# Nanobody edits at a helix and loop surface of a recombinase

A tryptophan, set in a loop beside a methionine, is the most distinctive residue of this site on a recombinase from Gammaproteobacteria. The neighbouring helices present a mixture of polar, charged and aromatic side chains. All structures and binding outcomes described here are computed predictions, not measurements.

Target sequence: MDYEEYELLVEQQRVKNNQLLEQFESHLKGEKLSEKTVSKHLNNLDFYVNHYLLYEEIIEPQNGGVEEIGYFFEGWFPRKAMWSSPESVKATITVLKKFYKYLLSQGLVSLSQYSELLEVIKENKYEWTSYYQPMESGW

Starting nanobody (VHH): QLQLVESGGGLVQAGGSLRLSCTASGSIYSAGWFRQGPGKEREFVAYIGIKYDYEYYADSVKGRFTISRDNAKNTLYLQMNSLKSEDTAVYYCAAFDEPGLLDSVWGKGTRVTVSS

Predicted starting complex, target first:
Amino acid sequence: MDYEEYELLVEQQRVKNNQLLEQFESHLKGEKLSEKTVSKHLNNLDFYVNHYLLYEEIIEPQNGGVEEIGYFFEGWFPRKAMWSSPESVKATITVLKKFYKYLLSQGLVSLSQYSELLEVIKENKYEWTSYYQPMESGW
Amino acid sequence: QLQLVESGGGLVQAGGSLRLSCTASGSIYSAGWFRQGPGKEREFVAYIGIKYDYEYYADSVKGRFTISRDNAKNTLYLQMNSLKSEDTAVYYCAAFDEPGLLDSVWGKGTRVTVSS
């Protein structure tokens, strides 16, 4: 696959992701969350689905839960999000749980996929949050 | 090639205020301010997401510093109030490019010195 073809596929997936984020935004607003809380959730979720899941690969959101969440919190997020903190990790975990529950309700992930994601989070949340440190870039 | 240029640093008395600016030469996804004090590691100060307009602050500056932006001028601001001697540092602007870029870009920094 040449670079131009790859870049086209990335952009196609980004368009689909943005449509899904708009649907999810409407869902969050229906839950009576404040505008600030909705913006926080969408900011954190957008970083996951549009930057991490499209980083050097094209991973659809429905395939990006169980197998990717550990690599994200343990490596990619601390390395790329120099602003990150235990608070932002906790907030990102919260929106990922909400988002994948929403995908379940839309038939985009199975109950077994959602249940496995929750198990991964439960087993790792303490380590991801309690010992979290952003990594400094060698700029 | 994205470039970031900081300005607005200087000498200020403790308790005073100062506003830093960072002008970007192109589109950015998100941006922030970092600082490095004498003999210290570089530390996070403030972050702003452009698409969804959400801010994060380091605990040491919450309530005193405000990050903001002017999209028309492609400029990021850091309003620093109630300055303390421990705020003395070189302040750096950093940003992620949009879309599809995965590395941050850094400015050269602007020095802030807070006296007595």
């Amino acid at each position: 696959m040449d670079y131009e073809e790859y870049e086209l596929l990335v952009e196609q997936q980004r368009v689909k992701n943005n449509q899904l984020l708009e649907q999810f935004e409407s869902h969050l607003k229906g839950e009576k969350l404040s505008e600030k809380t909705v913006s926080k959730h969408l900011n954190n979720l957008d970083f996951y689905v549009n930057h991490y899941l499209l980083y050097e690969e094209i991973i659809e959101p429905q395939n990006g839960g169980v197998e990717e969440i550990g690599y994200f919190f343990e490596g990619w997020f601390p390395r790329k999000a120099m602003w990150s903190s235990p608070e932002s990790v906790k907030a990102t975990i919260t929106v990922l749980k909400k988002f994948y529950k929403y995908l379940l309700s839309q038939g985009l992930v199975s109950l077994s996929q959602y249940s496995e994601l929750l198990e991964v989070i439960k087993e790792n949340k303490y380590e991801w949050t309690s010992y979290y440190q952003p990594m400094e870039s060698g700029w | 090639q994205l470039q970031l240029v900081e300005s607005g640093g200087g000498l200020v008395q403790a308790g005073g205020s100062l506003r830093l600016s960072c002008t970007a030469s192109g589109s950015i996804y998100s941006a922030g301010w970092f600082r490095q004090g004498p003999g210290k590691e570089r530390e996070f100060v403030a972050y702003i997401g452009i698409k969804y307009d959400y801010e994060y602050y380091a605990d040491s500056v919450k309530g005193r510093f405000t990050i903001s932006r002017d999209n028309a001028k492609n400029t990021l601001y850091l309003q620093m109030n109630s300055l303390k001697s421990e705020d003395t540092a070189v302040y750096y602007c950093a940003a992620f490019d949009e879309p599809g870029l995965l590395d941050s870009v850094w400015g050269k920094g602007t020095r802030v010195t807070v006296s007595s």

Numbering is sequential along each chain and follows no antibody scheme. Each variant is made from, and compared with, the baseline, meaning the best design up to that point.

## The helical face around target D46 and R14

The first variant combines binder edits G49Y and Y52F and ranks worse than the starting design. Binder G49 only grazes target N43, whereas Y49 lies against target N43 and D46 and hydrogen-bonds to D46 and H51. Binder F52 keeps the tyrosine's packing against target L42, N43 and D46 but loses its backbone hydrogen bond to S39. That loss or the added bulk at position 49 may outweigh the new bonds. Neither edit is kept.

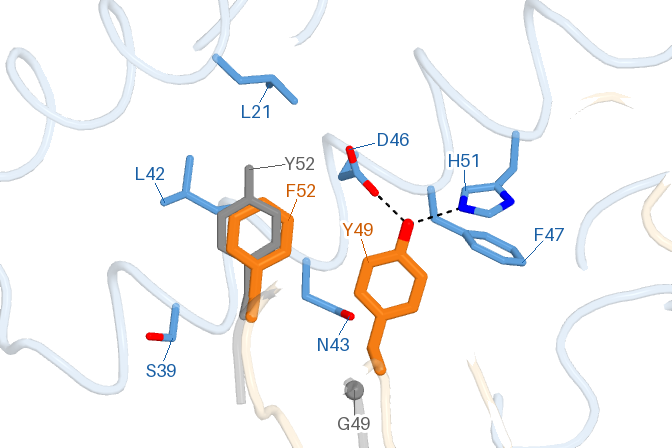
Binder edits Y52F and G49Y near target S39, N43, D46 and H51, with old side chains in gray, new ones in orange and target residues in blue. Here and below, any dashes link polar atoms that lie close in one sampled model; the text follows the consensus of the predictions, so the two can differ.

P99G leaves the ranking essentially unchanged. The binder's proline rests against target R14, while glycine makes no lasting contact. Elsewhere, binder F96 gains packing against target W83, which may compensate. The starting design remains the baseline.

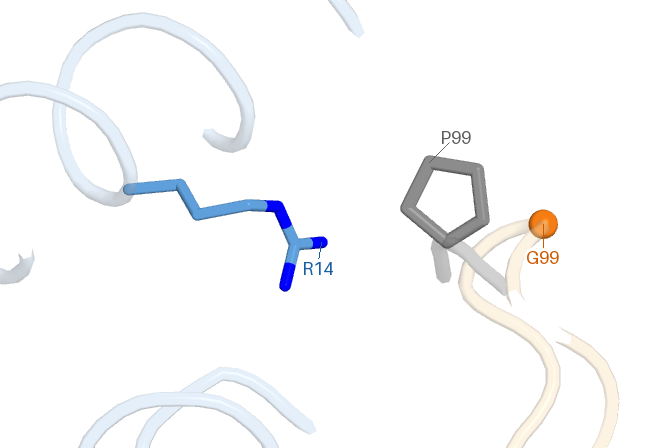
Binder edit P99G beside target R14.

Y29W is computed to be favorable. The binder's tyrosine hydrogen-bonds to target D46 and packs against D46 and H51. Tryptophan gives up that bond but extends the packing to target N43 and F47, so its broader ring plausibly covers this surface better. Other contacts also rearrange: binder F96 meets target W83, while binder Y56 loses its contacts with target N44 and W83. Y29W enters the baseline.

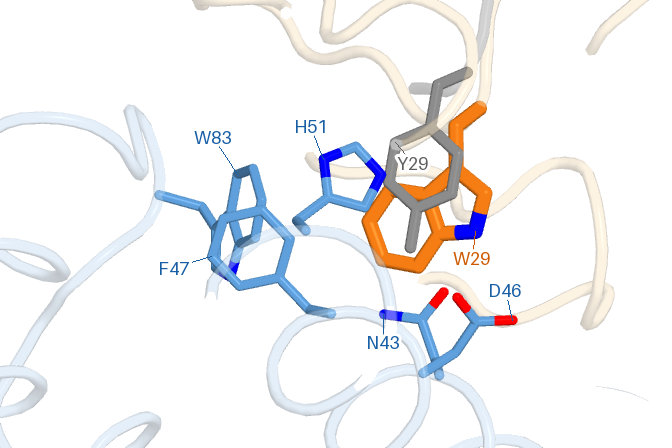
Binder edit Y29W among target N43, D46, F47, H51 and W83.

E55T with L101I ranks higher, and both edits are carried forward. Binder E55 has no stable contact, and T55 only brushes target K36. Binder L101 lies against target Y3 and Y6, whereas I101 has no persistent partner at this stage. The contacts do not explain the gain.

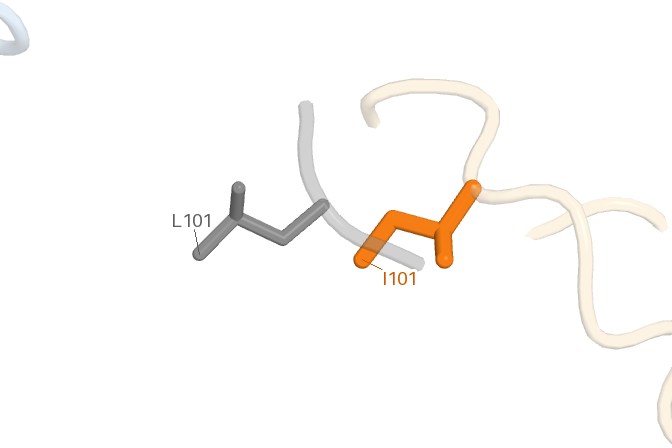
Binder edit L101I, with the old binder superimposed on the new pose and no target residue near enough to draw.

Together, G49H and K51L rank far worse. Binder H49 gains packing against target N43 and a hydrogen bond to D46. Leucine, however, cannot reproduce binder K51's hydrogen bond to target N18 or its salt bridge with D46, and binder W29 loses packing against target N43, F47 and W83. Removing the aspartate's charged partner is a likely cost, although crowding by the histidine may contribute. The baseline stands.

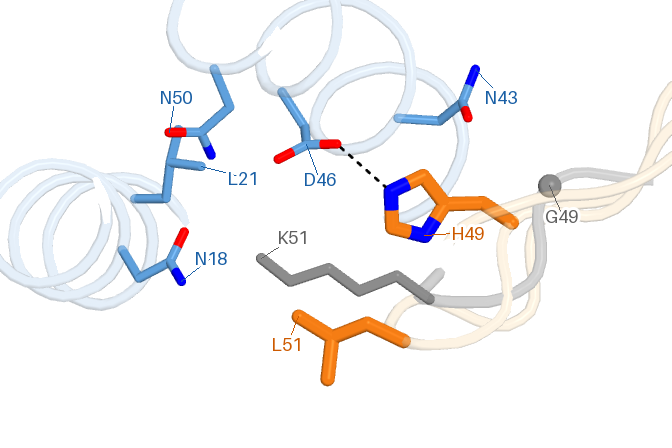
Binder edits K51L and G49H near target N18, N43 and D46.

## The target K80 to W83 segment and adjoining helices

The pair G49T and F96D is computed to be strongly unfavorable and is discarded. Binder T49 hydrogen-bonds to target N43, but D96 loses the phenylalanine's packing against target F47 and K80 and forms no salt bridge with that lysine. The pose shifts, and binder W29 again loses packing. A carboxylate is costly to remove from water and probably suits this aromatic position poorly, though the two edits cannot be separated.

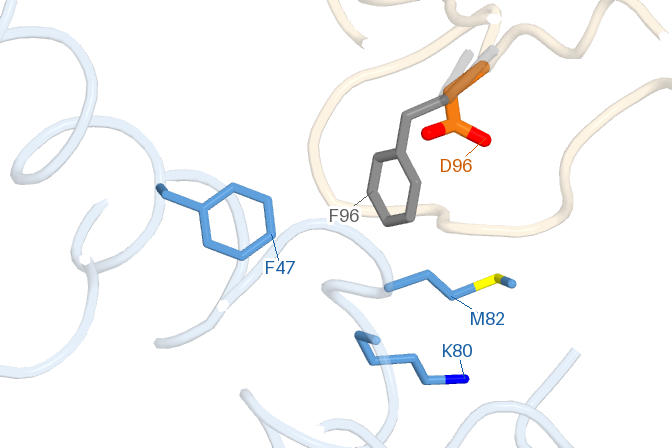
Binder edit F96D near target F47, K80 and M82.

Y54A with F96Y ranks better and becomes the baseline. Binder A54 touches target S39, K40 and N43 as the tyrosine does, suggesting that the ring is dispensable there. Binder Y96 exchanges packing against target F47 and K80 for hydrogen bonds to the K80 backbone and to W139, against which it also rests. Binder F44 and Y47 gain contact with target M82. An aromatic ring with a hydroxyl appears well matched to this partly polar surface, but Y54A may share the credit.

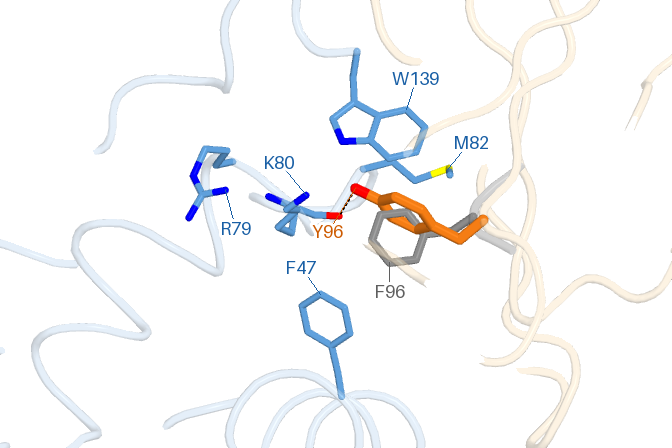
Binder edit F96Y among target F47, K80, M82 and W139.

The variant carrying D53G and D103T ranks level with the baseline and is not retained. Binder D53 only skims target S39, and G53 has no steady partner. Neither aspartate nor threonine at binder position 103 holds a contact in this setting. Both acidic side chains therefore seem to contribute little.

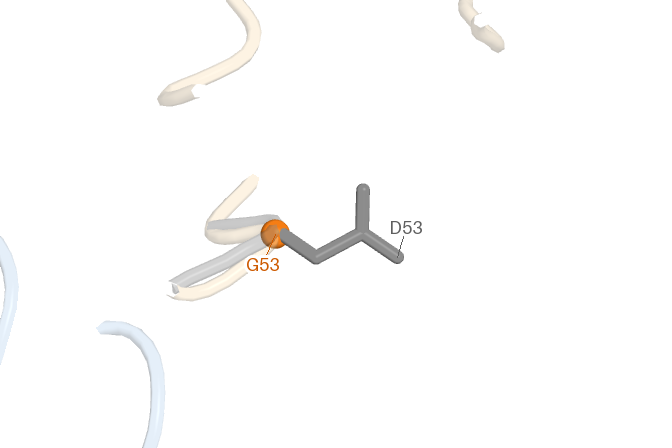
Binder edit D53G, with no target residue close enough to draw.

## Target H51 and the surrounding helices

The reversion W29Y is computed to be neutral, so W29 stays for now. Both binder residues hydrogen-bond to target D46 and H51 and lie against H51, while only tryptophan also covers target F47 and W83. Its earlier advantage thus seems to depend on context, perhaps because the intervening edits supply enough support elsewhere.

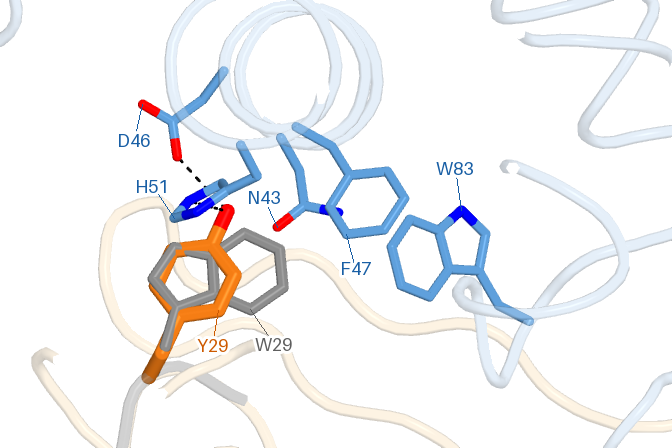
Binder edit W29Y near target D46, F47, H51 and W83.

When W29Y is combined with S30G, P99G and G100V, the variant ranks higher, and all four edits pass into the baseline. Binder Y29 bonds to target D46 and packs against F47 and H51, while position 30 has no stable contact before or after. The clearest change is in the binder's third hypervariable loop, where P99 makes only glancing contact and G100 holds none. Now G99 and V100 both form backbone hydrogen bonds to target R14, and the valine nestles against target Y6, E7 and V10.

W29Y and P99G are each neutral alone, the latter on an earlier baseline, which points to G100V, S30G or a cooperative effect. Glycine may let the loop turn its backbone toward the arginine while valine covers the helix.

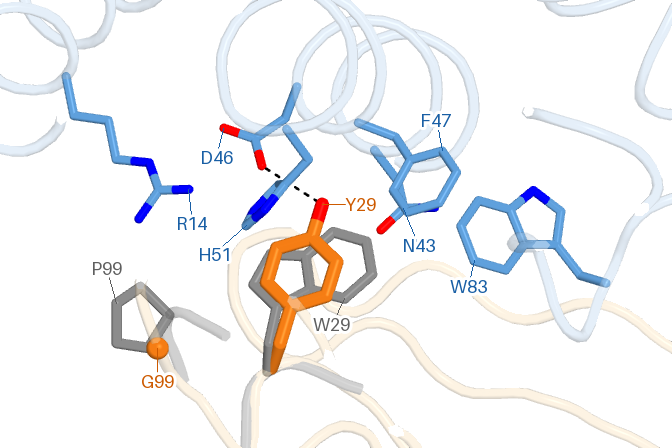
Binder edits W29Y and P99G with target R14, D46, F47 and H51.

G49H with Y52H ranks lower and is dropped. Binder H49 turns glycine's faint contact with target N43 into packing and a hydrogen bond. Binder H52 keeps the contacts with target S39 and L42 but no longer covers N43 and D46. Binder K51, although unedited, loses its bonds to target N18 and D46. The histidines seem to disturb a polar network worth more than the bond they add.

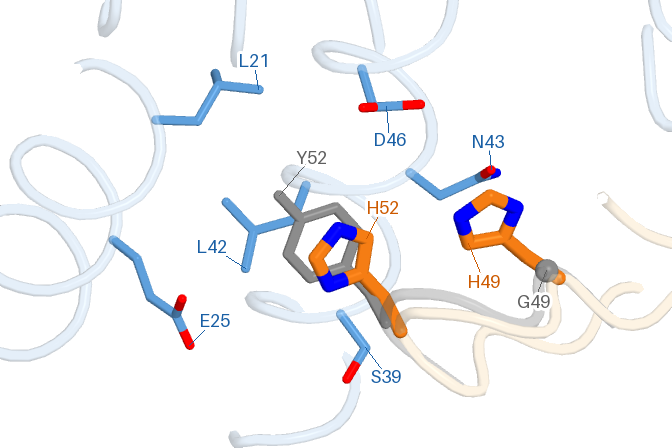
Binder edits Y52H and G49H near target S39, L42, N43 and D46.

## The loops around target M82 and W139

A variant with Y47Q and Y96A ranks far lower. In the baseline, both binder tyrosines pack against target M82 and W83, and Y96 also bonds to the backbone of target K80 and M82. Binder A96 scarcely reaches target W83, while Q47 lies against target W83 and S84 and hydrogen-bonds to S85 and S88. The pose moves, and binder F44 leaves target M82 and W83. New polar contacts apparently cannot replace the aromatic cluster, and the baseline is unchanged.

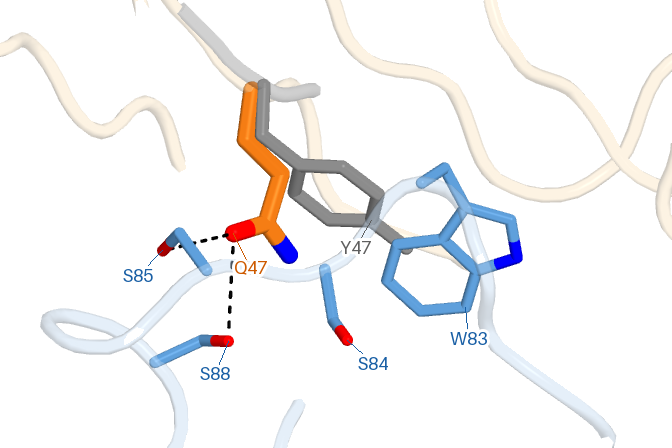
Binder edit Y47Q near target W83, S84, S85 and S88, with the old binder superimposed on the new pose.

S104F makes no appreciable difference to the ranking and is not adopted. The binder's serine lightly touches target M82 and W139, whereas phenylalanine packs against target K80, M82 and M135. The added contact brings no predicted benefit, possibly because this position is peripheral.

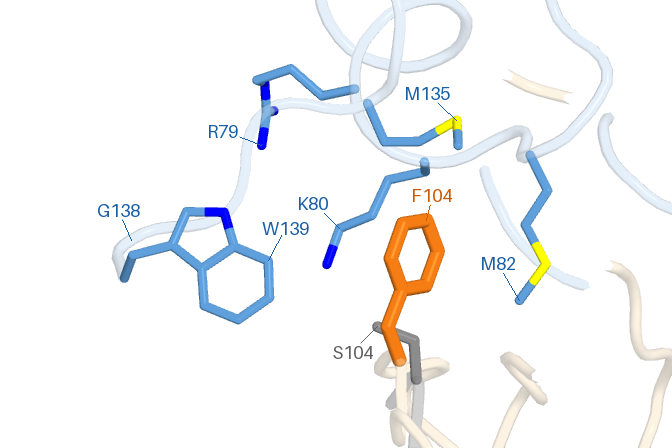
Binder edit S104F near target K80, M82, M135 and W139.

D53G with S104A also ranks about the same. Binder G53 loses a marginal contact with target S39, and A104 grazes target M82 and W139 much as serine does. With so little altered at either position, a neutral result is plausible. Neither edit is carried forward.

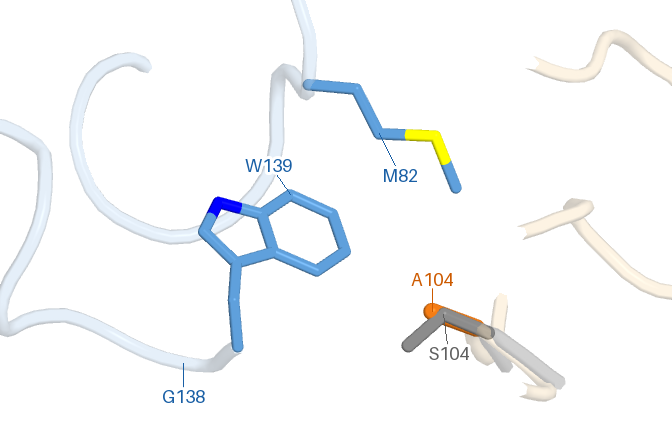
Binder edit S104A beside target M82, G138 and W139.

Y47F with Y96D is computed to be unfavorable and is set aside. Binder F47 preserves the packing against target M82 and W83. Binder D96 loses the tyrosine's packing and its bonds to the target backbone, keeping only faint contact with K80 and M82. Farther away, binder G99 loses its bond to target R14. Position 96 is the likelier cause, consistent with the earlier variant containing D96.

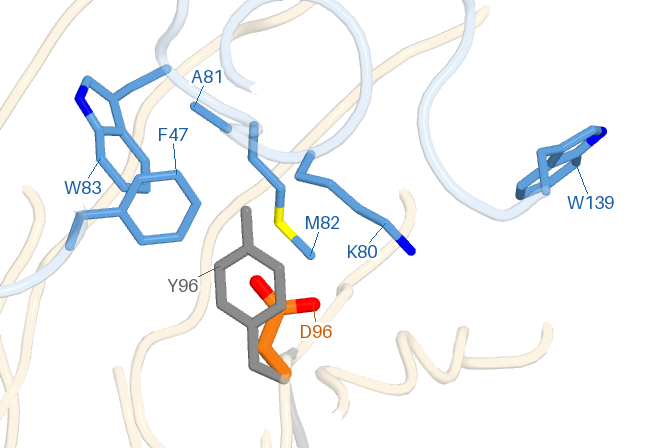
Binder edit Y96D among target K80, M82, W83 and W139.

With S104I, the ranking holds steady, and serine remains in the baseline. Isoleucine replaces the binder's light contacts with packing against target M82 and M135, while binder V100 loses its backbone bond to target R14 and binder I101 leaves target Y6. These changes may cancel, although the other edits at position 104 suggest that it is simply tolerant.

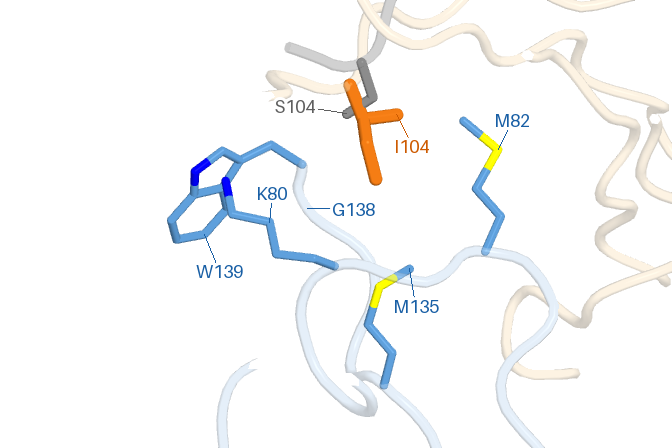
Binder edit S104I near target K80, M82, M135 and W139.

Y56H with Y96I ranks worse and is not kept. Binder H56 still rests against target K40 and W83 but lacks the tyrosine's hydrogen bonds to the K40 backbone, N43 and N44. Binder I96 packs against target M82 and W139, yet its side chain cannot hydrogen-bond to the target backbone. The bonds from binder G99 and V100 to target R14 also disappear. Packing alone seems insufficient at one or both edited positions.

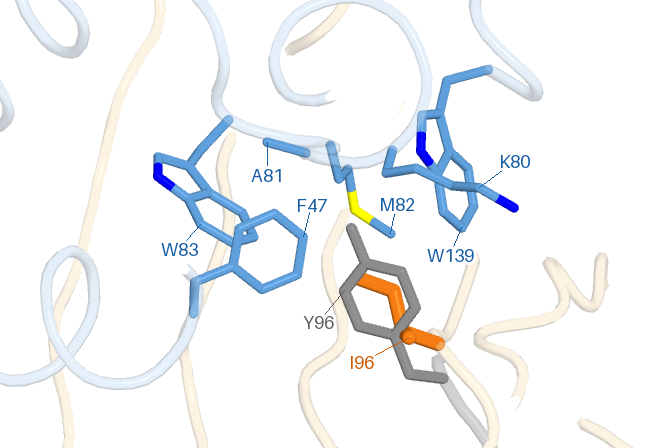
Binder edit Y96I among target K80, M82, W83 and W139.

## The whole interface

The best design is the variant produced by W29Y, S30G, P99G and G100V. It ranks far better than the start, and its interface is predicted with confidence. Its net edits are S30G, Y54A, E55T, F96Y, P99G, G100V and L101I, with position 29 returned to tyrosine.

Final nanobody: QLQLVESGGGLVQAGGSLRLSCTASGSIYGAGWFRQGPGKEREFVAYIGIKYDATYYADSVKGRFTISRDNAKNTLYLQMNSLKSEDTAVYYCAAYDEGVILDSVWGKGTRVTVSS

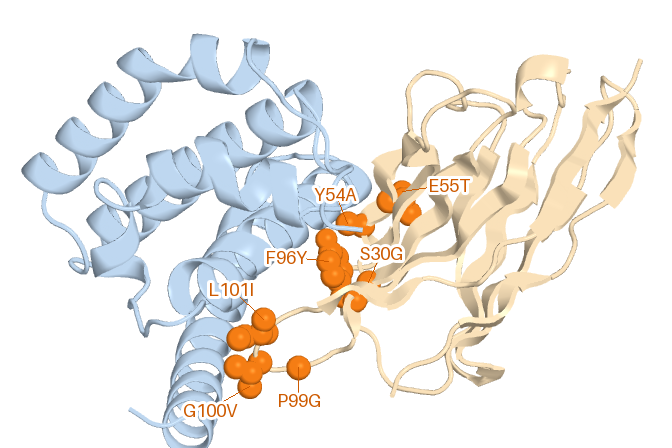
The final complex, with the target in pale blue, the binder in pale orange and side chains that differ from the start as orange spheres.

The predictions favor an aromatic cluster of binder F44, Y47 and Y96 around target M82 and W83, with tyrosine at 96 also bonding to the target backbone. Along the central helical face, they favor binder K51 opposite target D46 and N18, flanked by tyrosines at 52 and 56 that combine packing with hydrogen bonds. Binder position 29 accepts tyrosine or tryptophan near target H51, depending on context, and alanine suffices at 54. Binder G99 and V100 offer backbone to target R14 and a compact hydrophobic side chain to the first helix. Binder positions 53, 103 and 104 appear indifferent to the edits tried.

The predictions disfavor variants that enlarge binder G49, remove the charge at 51, replace the tyrosine at 52 or 56, or take the ring from 47 or 96. Each of those changes occurs alongside another edit, so their individual costs are inferred. Overall, the predictions favor keeping the aromatic cluster and the polar network around target D46 intact over adding contacts at their expense.